Nanobody design against a DUF4318 protein

The surface this nanobody covers is mostly beta strand, with a hydrophobic patch of isoleucine, methionine and valine among charged and polar side chains. It belongs to our target, a DUF4318 domain-containing protein from Paenibacillus thiaminolyticus. The structures and binding effects we discuss, however plausible, are computed rather than measured.

Here is the target: MSERFWKKLMKKGFSVELDQLPKDKQAFLDEIERYCIKEKVTYEFIERDRPAMISIDHVVYQCQVENAGRPGFVLHFKEV

Here is the starting nanobody: QVQLVESGGGLVQAGDSLRVSCAGSGFDPSINLMGWFRQAPGKEREFVASINNDGSTNYADSVRGRFTISRDNAESMMYLQMNSLKPEDTAVYYCAAFEVDDDPVTEKPPKAYWGQGTQVTVSS

Backbone model:
């Protein structure tokens, strides 16, 4: 419990900067996939929607676009 | 309380078909995505297939074209039809349900619920 519980409590996820707000759902999904390909991670979409559900290196994340102020818009991944 | 119970696992030969089932209970309206995962000995749990409330599906590349996920919302059941089974499909198969946080007001964290798993063994 303690180590997994602490990881769950400390889960803030991670964020990836976007150059611009994705126009639509497909552009949003394309940005996620571009990041995964660039980072050379194993990934599989569990749900292709907004928010997206995606397995990255066998860890399940929910991904949304968020306004992070600076640096503007980001893809934000929350571990599930 | 959300509960998921898998059934239908067993021992089959390569090339056979098998259907596993997931019975769900205690769902609230925020649970809108279900799926199957599997874990072989010594490996990490991996995604197999998913289905949402509107019937749209996603599959791992390793099973696409051989496996079919389906859902019966009236009976709170989810199924995985596995055709053309290979020894590589040998694993414990887990049913999963997901709460996907879509409400900006509540900002509820996403949550996953898991069943206990059912063993599928494919002999060559």
């Amino acid at each position: 419990m303690s180590e997994r519980f602490w990881k769950k409590l400390m889960k803030k996820g991670f964020s990836v900067e976007l150059d611009q707000l994705p126009k639509d759902k497909q552009a949003f999904l394309d940005e996620i996939e571009r990041y995964c390909i660039k980072e050379k991670v194993t990934y599989e979409f569990i749900e292709r929607d907004r928010p997206a559900m995606i397995s990255i290196d066998h860890v399940v994340y929910q991904c949304q676009v968020e306004n992070a102020g600076r640096p503007g818009f980001v893809l934000h991944f929350k571990e599930v | 309380q959300v509960q998921l119970v898998e059934s239908g696992g067993g021992l089959v030969q390569a090339g056979d078909s098998l259907r596993v089932s997931c019975a769900g209970s205690g769902f609230d309206p925020s649970i809108n995505l279900m799926g199957w995962f599997r874990q072989a000995p010594g490996k990490e749990r991996e995604f197999v297939a998913s289905i949402n409330n509107d019937g749209s599906t996603n599959y791992a590349d390793s099973v696409r074209g051989r496996f079919t996920i389906s859902r019966d919302n009236a009976e709170s059941m989810m199924y995985l039809q596995m055709n053309s089974l290979k020894p590589e499909d040998t694993a414990v198969y887990y049913c999963a349900a997901f709460e996907v946080d879509d409400d900006p007001v509540t900002e509820k964290p996403p949550k996953a619920y898991w069943g206990q798993g059912t063993q599928v063994t494919v002999s060559s």

Numbering runs sequentially along each chain, without an antibody scheme. At the start, the binder's framework residues Phe37 and Phe47 rest on target Ile46, while CDR2 hydrogen-bonds along target Ile46, Glu47 and Arg48. CDR1 and CDR3 meet over target Met53.

Round 1. Predicted binding strength for the D102G variant seems higher than for the starting design. In CDR3, Asp102 lies against target Pro51, whereas glycine only grazes Pro51 and Gln64. Binder Phe98 gains contact with target Val80, and binder Asp101 loses its backbone hydrogen bond to target Gln64. A more flexible loop may settle differently, though the contacts give no clear explanation. This variant becomes the current lead.

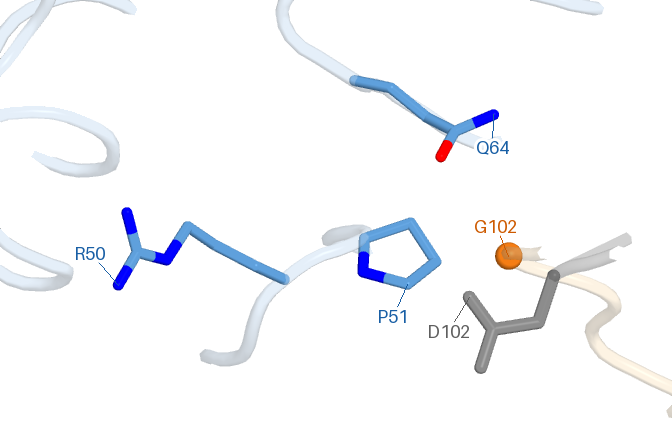
D102G beside target Arg50, Pro51 and Gln64, with the old side chain gray, the new one orange and target residues blue. These views use one predicted model apiece and draw its polar contacts as dashes; the text goes by what most predictions agree on, which may be fewer bonds.

Round 2. Where S56D + D101S + G102D + D103N is made, the binder's predicted affinity climbs. In CDR3, Ser101 forms a backbone hydrogen bond to target Gln62, and the restored Asp102 returns to target Pro51. Binder positions 56 and 103 make no lasting contact before or after. Thinning out the loop's negative charge may help, but no swap is isolated. All four carry forward.

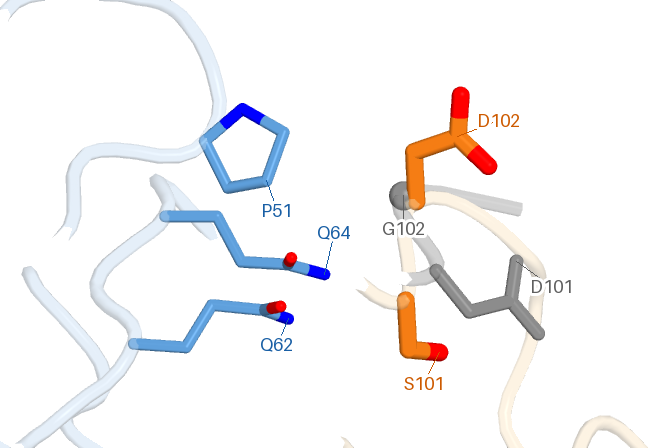
D101S + G102D near target Pro51, Gln62 and Gln64.

Round 3. Our model estimates that L33P + N58D + F98L greatly diminishes binding. In the current lead, Leu33 of CDR1 and Phe98 of CDR3 both cover target Met53, while Asn58 of CDR2 hydrogen-bonds to target Arg48 and the Ile46 backbone. With all three loops altered, the variant cannot be placed reliably, and we keep the lead.

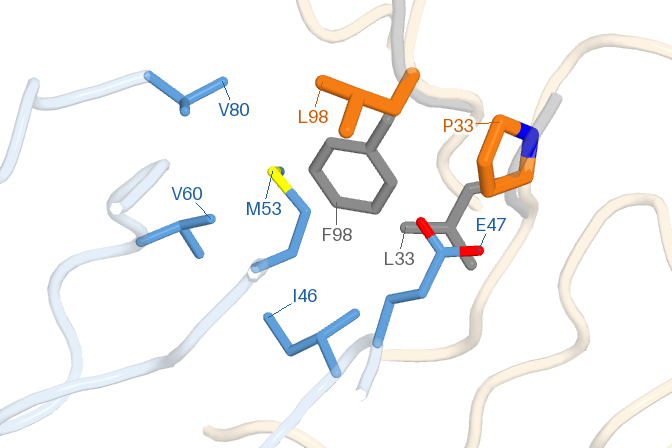
F98L + L33P on the earlier pose, with target Ile46, Glu47, Met53, Val60 and Val80.

Round 4. The computed binding outcome for N58D + V100F + A112I, against the current lead, is a large loss. No dependable pose emerges, so we reason from the old contacts. Aspartate lacks the amide hydrogens that binder Asn58 can offer the target's Ile46 backbone. In CDR3, enlarging Val100 and Ala112 may crowd target Pro51, Met53 and Val80.

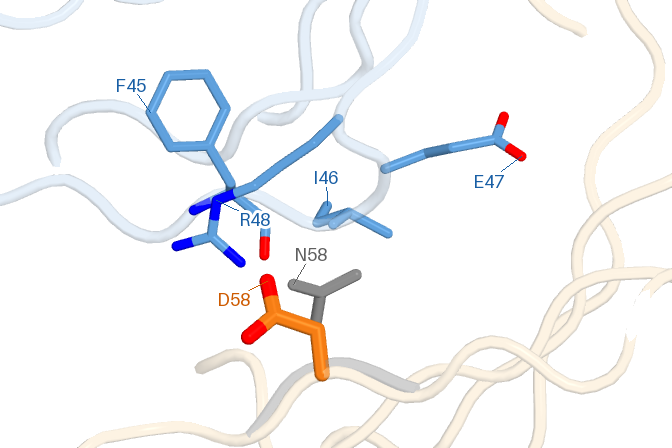
N58D on the earlier pose, with target Phe45, Ile46, Glu47 and Arg48.

Round 5. Modelled binding for P110W seems far weaker than for the current lead. Pro110, in CDR3, nestles against target Gln62, Lys78 and Val80. Tryptophan reaches target Pro51 and hydrogen-bonds to Gln62, but leaves Lys78, and binder Val100 comes off target Met53. The bulky ring probably displaces the loop, at a cost that its new contacts cannot repay.

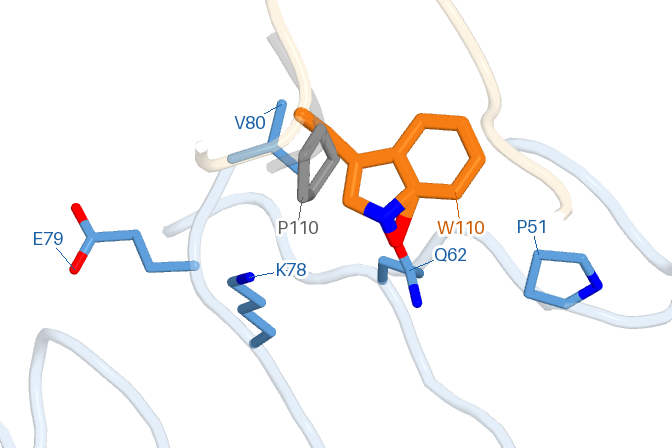
P110W among target Pro51, Gln62, Lys78, Glu79 and Val80.

Round 6. With V100F + P110G + A112L, expected affinity falls steeply. The model finds no convincing arrangement for the pair. Glycine removes the ring that meets target Gln62, Lys78 and Val80, and may loosen CDR3 just as two larger side chains need room near target Met53 and Val80.

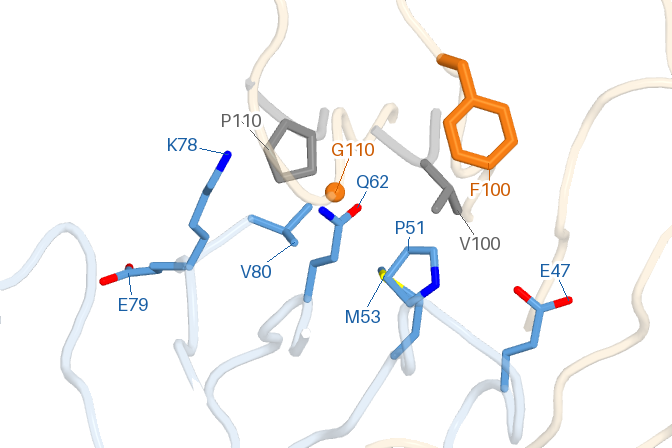
V100F + P110G on the earlier pose, near target Pro51, Met53, Gln62 and Val80.

Round 7. Our model estimates that S101Y leaves binding about the same. Binder Ser101's backbone hydrogen bond to target Gln62 gives way to glancing tyrosine contacts with target Pro51, Gln62 and Gln64. Either these compensate or the bond contributes little. The current lead keeps its serine.

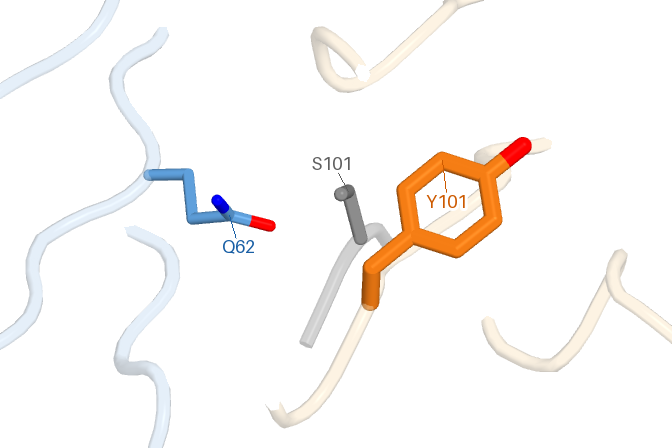
S101Y beside target Gln62.

Round 8. Relative to the current lead, the predicted outcome for L33V + N58I + S101G + D102I is a loss. The binder's shorter Val33 misses target Met53, as does its Val100 now. Binder Ile58 leans on target Phe45 and Arg48 but cannot make asparagine's hydrogen bonds. In CDR3, Gly101 retains the backbone bond, while Ile102 leaves target Pro51. New contacts elsewhere, including binder Phe98 on target Ile46, apparently do not make up the difference.

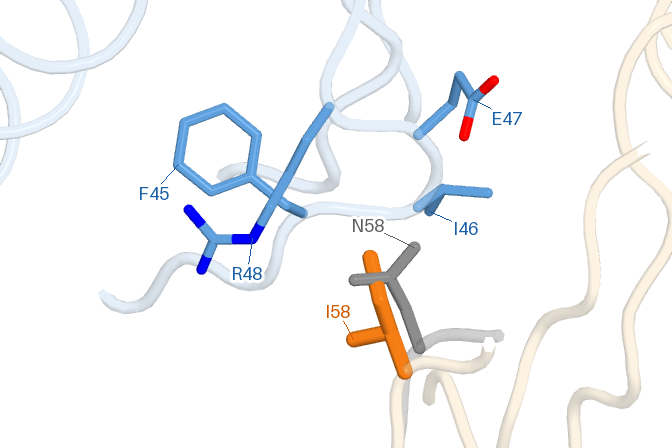
N58I beside target Phe45, Ile46, Glu47 and Arg48.

Round 9. Computed binding strength for N58D + F98L + V100F + A112I seems much lower than for the current lead. This is round 4 with a smaller residue at binder position 98, and again the placement is uncertain. Any room that leucine frees near target Met53 is not enough to rescue the combination.

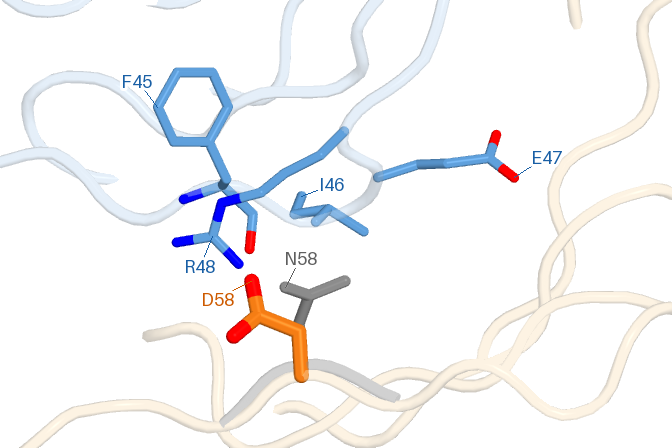
N58D overlaid on the earlier pose, along target Phe45 through Arg48.

Round 10. Where we make L33P + N58D + F98L + A112L, modelled affinity drops sharply. These are the swaps of round 3 plus a leucine where binder Ala112 brushes target Val80. The extra hydrophobic bulk restores no credible pose, perhaps because the contacts at target Ile46 and Met53 remain disturbed.

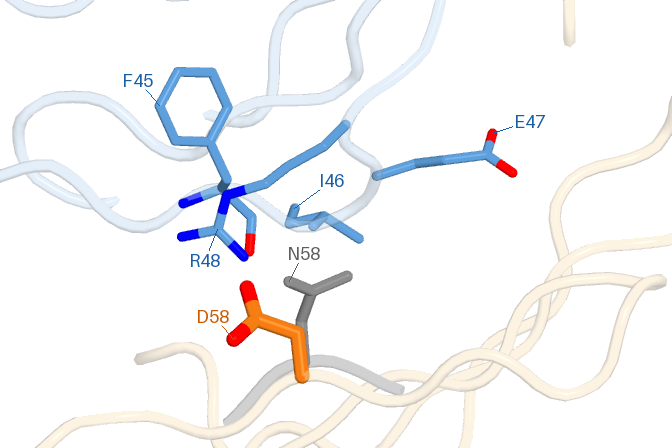
N58D in the earlier pose, facing target Phe45 through Arg48.

Round 11. Our model estimates that S101T + P104T + P110S boosts binding. All three sit in CDR3. Thr101 keeps the backbone bond to target Gln62, and Thr104 reaches target Glu66, where proline had no steady partner. Ser110 gives up target Lys78 but stays on Val80 and hydrogen-bonds to Gln62. Binder Asp102 also gains a hydrogen bond to target Gln64. Small hydroxyl side chains seem to suit this polar strand, though the credit belongs to the set, which gives us our new lead.

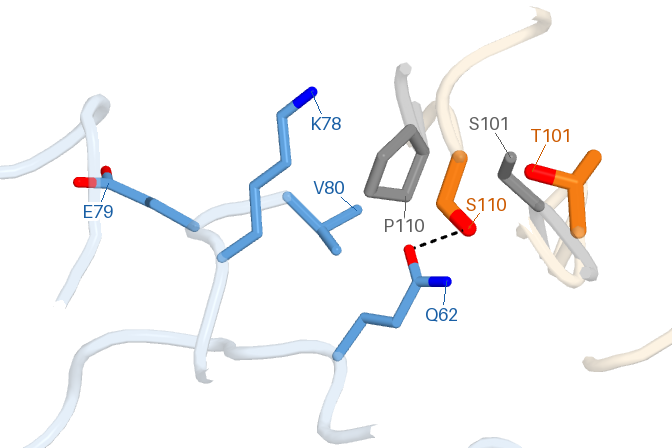
P110S + S101T with target Gln62, Lys78, Glu79 and Val80.

Round 12. The predicted binding outcome for S50R, compared with this new lead, is a heavy loss. Ser50, in CDR2, sits against target Ile46 and hydrogen-bonds to its backbone. With arginine, no trustworthy complex emerges. Because this swap comes alone, we can assign the loss to it: a long, charged side chain probably cannot fit so close to the strand.

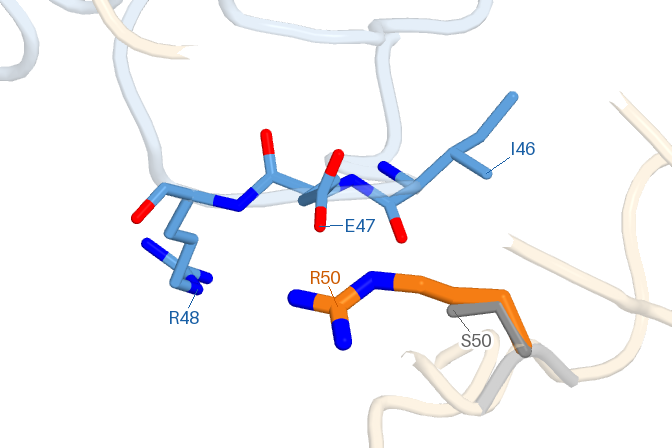
S50R on the earlier pose, with target Ile46, Glu47 and Arg48.

Round 13. Predicted binding for F98V + N103L + T104N + A112V seems far below that of the current lead. Among these CDR3 swaps, valine may fall short of target Met53, which Phe98 covers, and leucine brings a greasy group to the polar patch that Asn103 skims. The contact with target Glu66 may also suffer, but without a reliable pose we cannot tell.

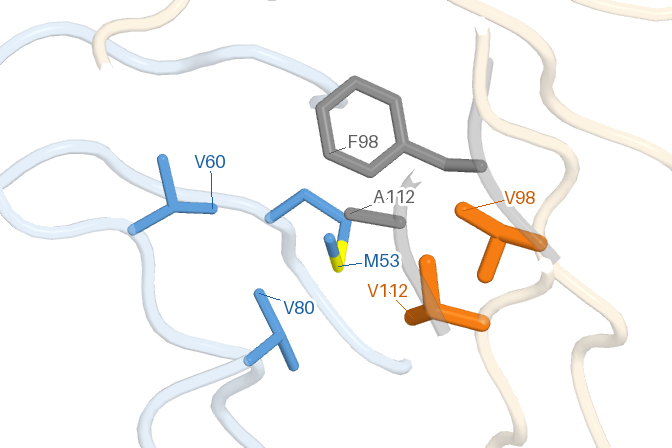
F98V + A112V near target Met53, Val60 and Val80.

Round 14. Where L33F + S50P + K111H is made, computed affinity plunges, and the binding geometry is unresolved. Proline at binder position 50 removes the hydroxyl beside the target's Ile46 backbone and may distort CDR2. Phenylalanine could crowd target Glu47 and Met53, where Leu33 fits. Binder Lys111 only brushes target Val80, making it a less obvious suspect.

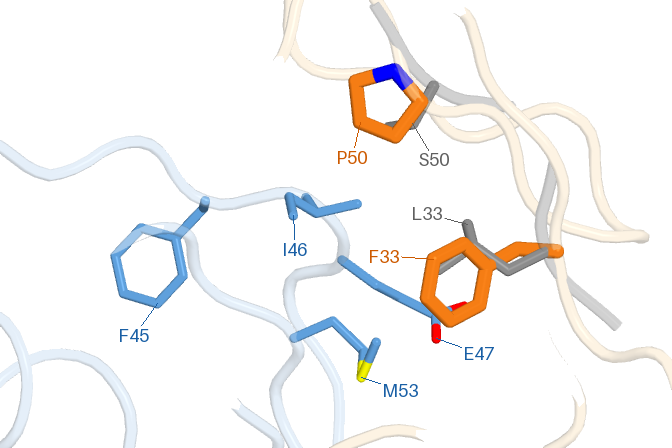
L33F + S50P on the earlier pose, with target Phe45, Ile46, Glu47 and Met53.

Round 15. By our model's estimate, N52E + Y59R + N103D + K111E severely weakens binding. Binder Asn52 hydrogen-bonds to target Glu47, so glutamate there would set two negative charges together. Binder Asp103 could likewise repel target Glu66, while the binder's Tyr59 and Lys111 have little contact to lose. Repulsion is plausible, but we have no firm pose to check.

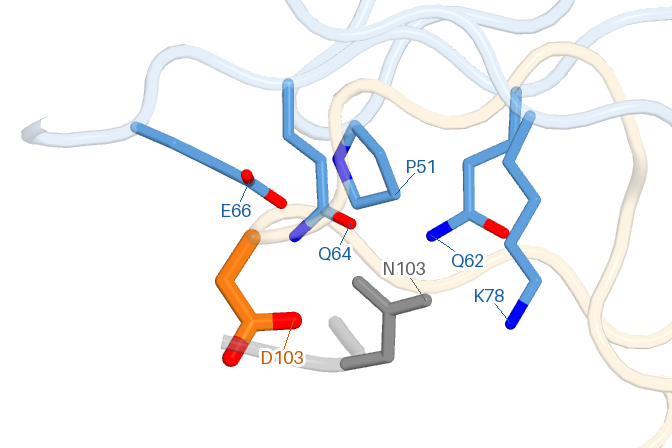
N103D on the earlier pose, near target Gln62, Gln64, Glu66 and Lys78.

Round 16. For L33N + T101Y + T104N + P109D, the modelled outcome against the current lead is a major loss, with no settled placement. Asparagine puts a polar group where binder Leu33 covers target Met53. Tyrosine at binder position 101 is tolerated in round 7, which points toward the other swaps. Replacing binder Thr104 may cost its contact with target Glu66, and binder Pro109, though off the target, may shape CDR3.

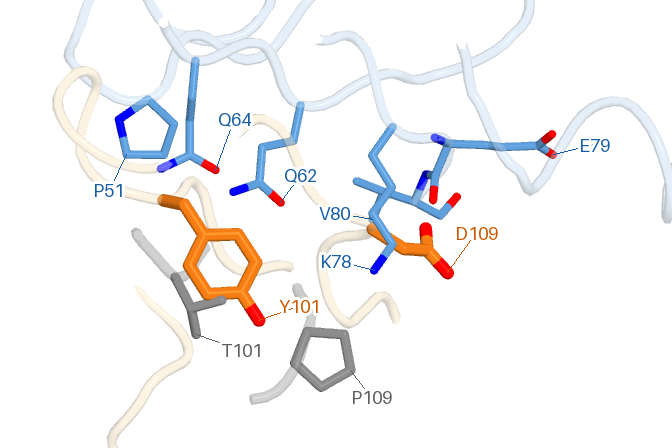
P109D + T101Y on the earlier pose, near target Pro51, Gln62, Lys78 and Val80.

Round 17. Expected binding strength for L33P + V100F + N103Y is much lower than for the current lead. Binder Leu33 and Val100 both contact target Met53, so one patch changes from two sides, while tyrosine adds bulk near the target's polar strand. The model cannot seat this variant with confidence, and poor shape matching remains our inference.

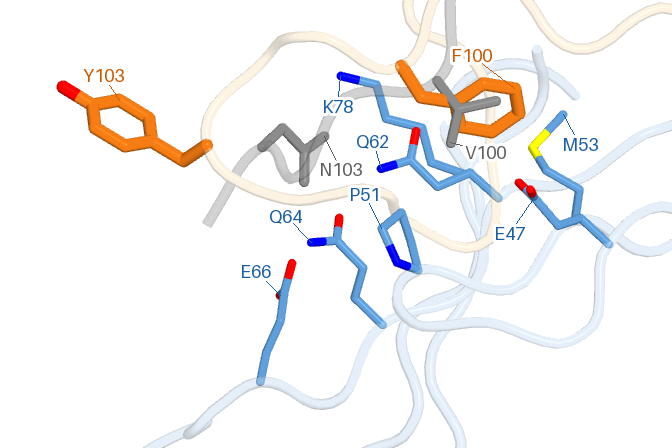
N103Y + V100F on the earlier pose, near target Pro51, Met53, Gln64 and Glu66.

Round 18. With N58D + N103Y + S110P, predicted affinity falls a long way, leaving no well-defined complex. Proline removes the binder hydroxyl beside target Gln62. Aspartate at binder position 58 might look attractive next to target Arg48, yet every variant carrying it fares badly. The missing hydrogen-bond donor could explain that, although N58D never appears alone.

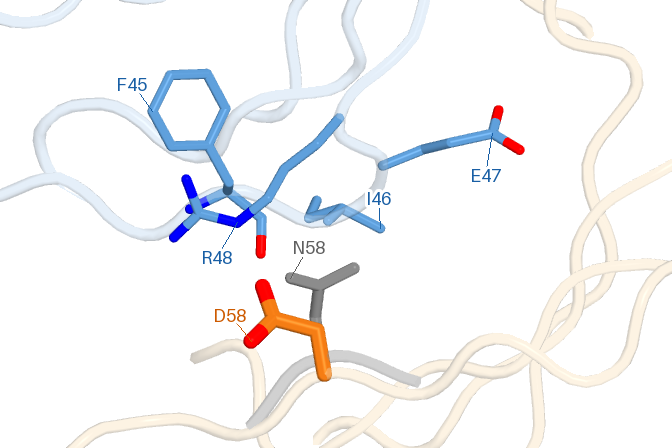
N58D placed on the earlier pose, beside target Phe45 through Arg48.

Round 19. The computed binding outcome for D28T + N103D + T104Y + S110P, against the current lead, is a loss. Binder Asp103 gains a salt bridge to target Lys78 but sits near the like-charged Glu66. Binder Tyr104 lies across target Gln64 and Glu66, and CDR1 position 28 stays off the interface. Meanwhile, binder positions 110 and 102 lose their hydrogen bonds to target Gln62 and Gln64. Those losses and the repulsion may outweigh the salt bridge.

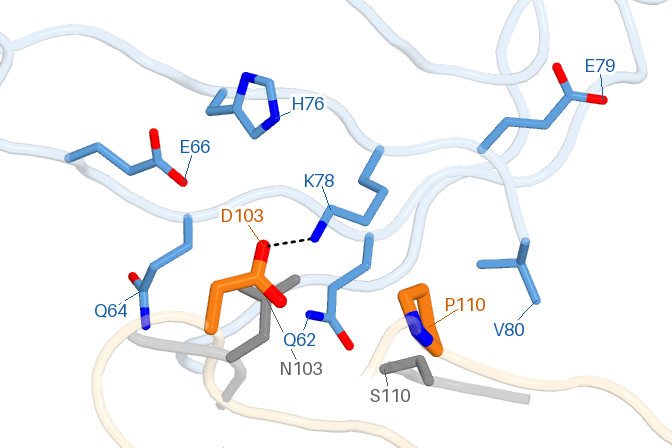
S110P + N103D among target Gln62, Gln64, Glu66, Lys78 and Val80.

The best design overall is therefore that of round 11, which differs from the start by S56D + D101T + D103N + P104T + P110S. It is predicted to bind far better than the starting nanobody, with moderate confidence in the modelled interface.

Here is its sequence: QVQLVESGGGLVQAGDSLRVSCAGSGFDPSINLMGWFRQAPGKEREFVASINNDGDTNYADSVRGRFTISRDNAESMMYLQMNSLKPEDTAVYYCAAFEVTDNTVTEKPSKAYWGQGTQVTVSS

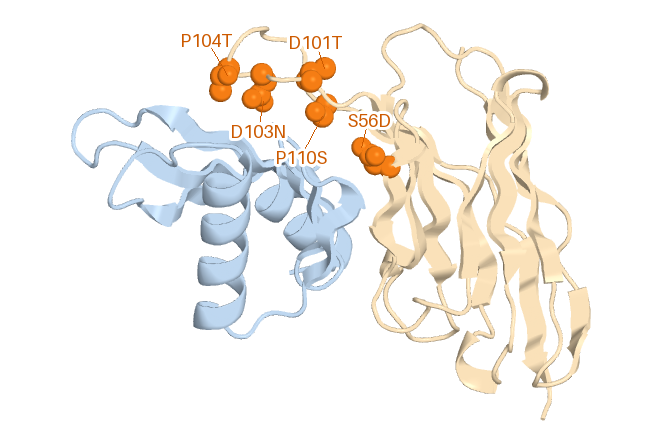
The whole final complex, with the target pale blue, the binder pale orange and side chains that differ from the start as orange spheres.

So what does this target want? The predictions favor a fitted hydrophobic core, with binder Phe37 and Phe47 on target Ile46, and binder Leu33, Phe98 and Val100 around target Met53. Beside it, they favor compact, neutral hydrogen-bonding residues: binder Ser50, Asn52 and Asn58, along target Ile46 through Arg48. Over target Gln62, Gln64 and Glu66, they prefer small polar CDR3 residues, here Thr101, Asp102, Thr104 and Ser110, with some latitude at 101.

The clearest things to avoid are arginine at binder position 50 and tryptophan at 110, each tested alone. Less directly, the combined swaps argue against acids at binder positions 52 and 58, and against reshaping the side chains around target Met53. Overall, the predictions favor preserving that core while refining the polar contacts at its edge.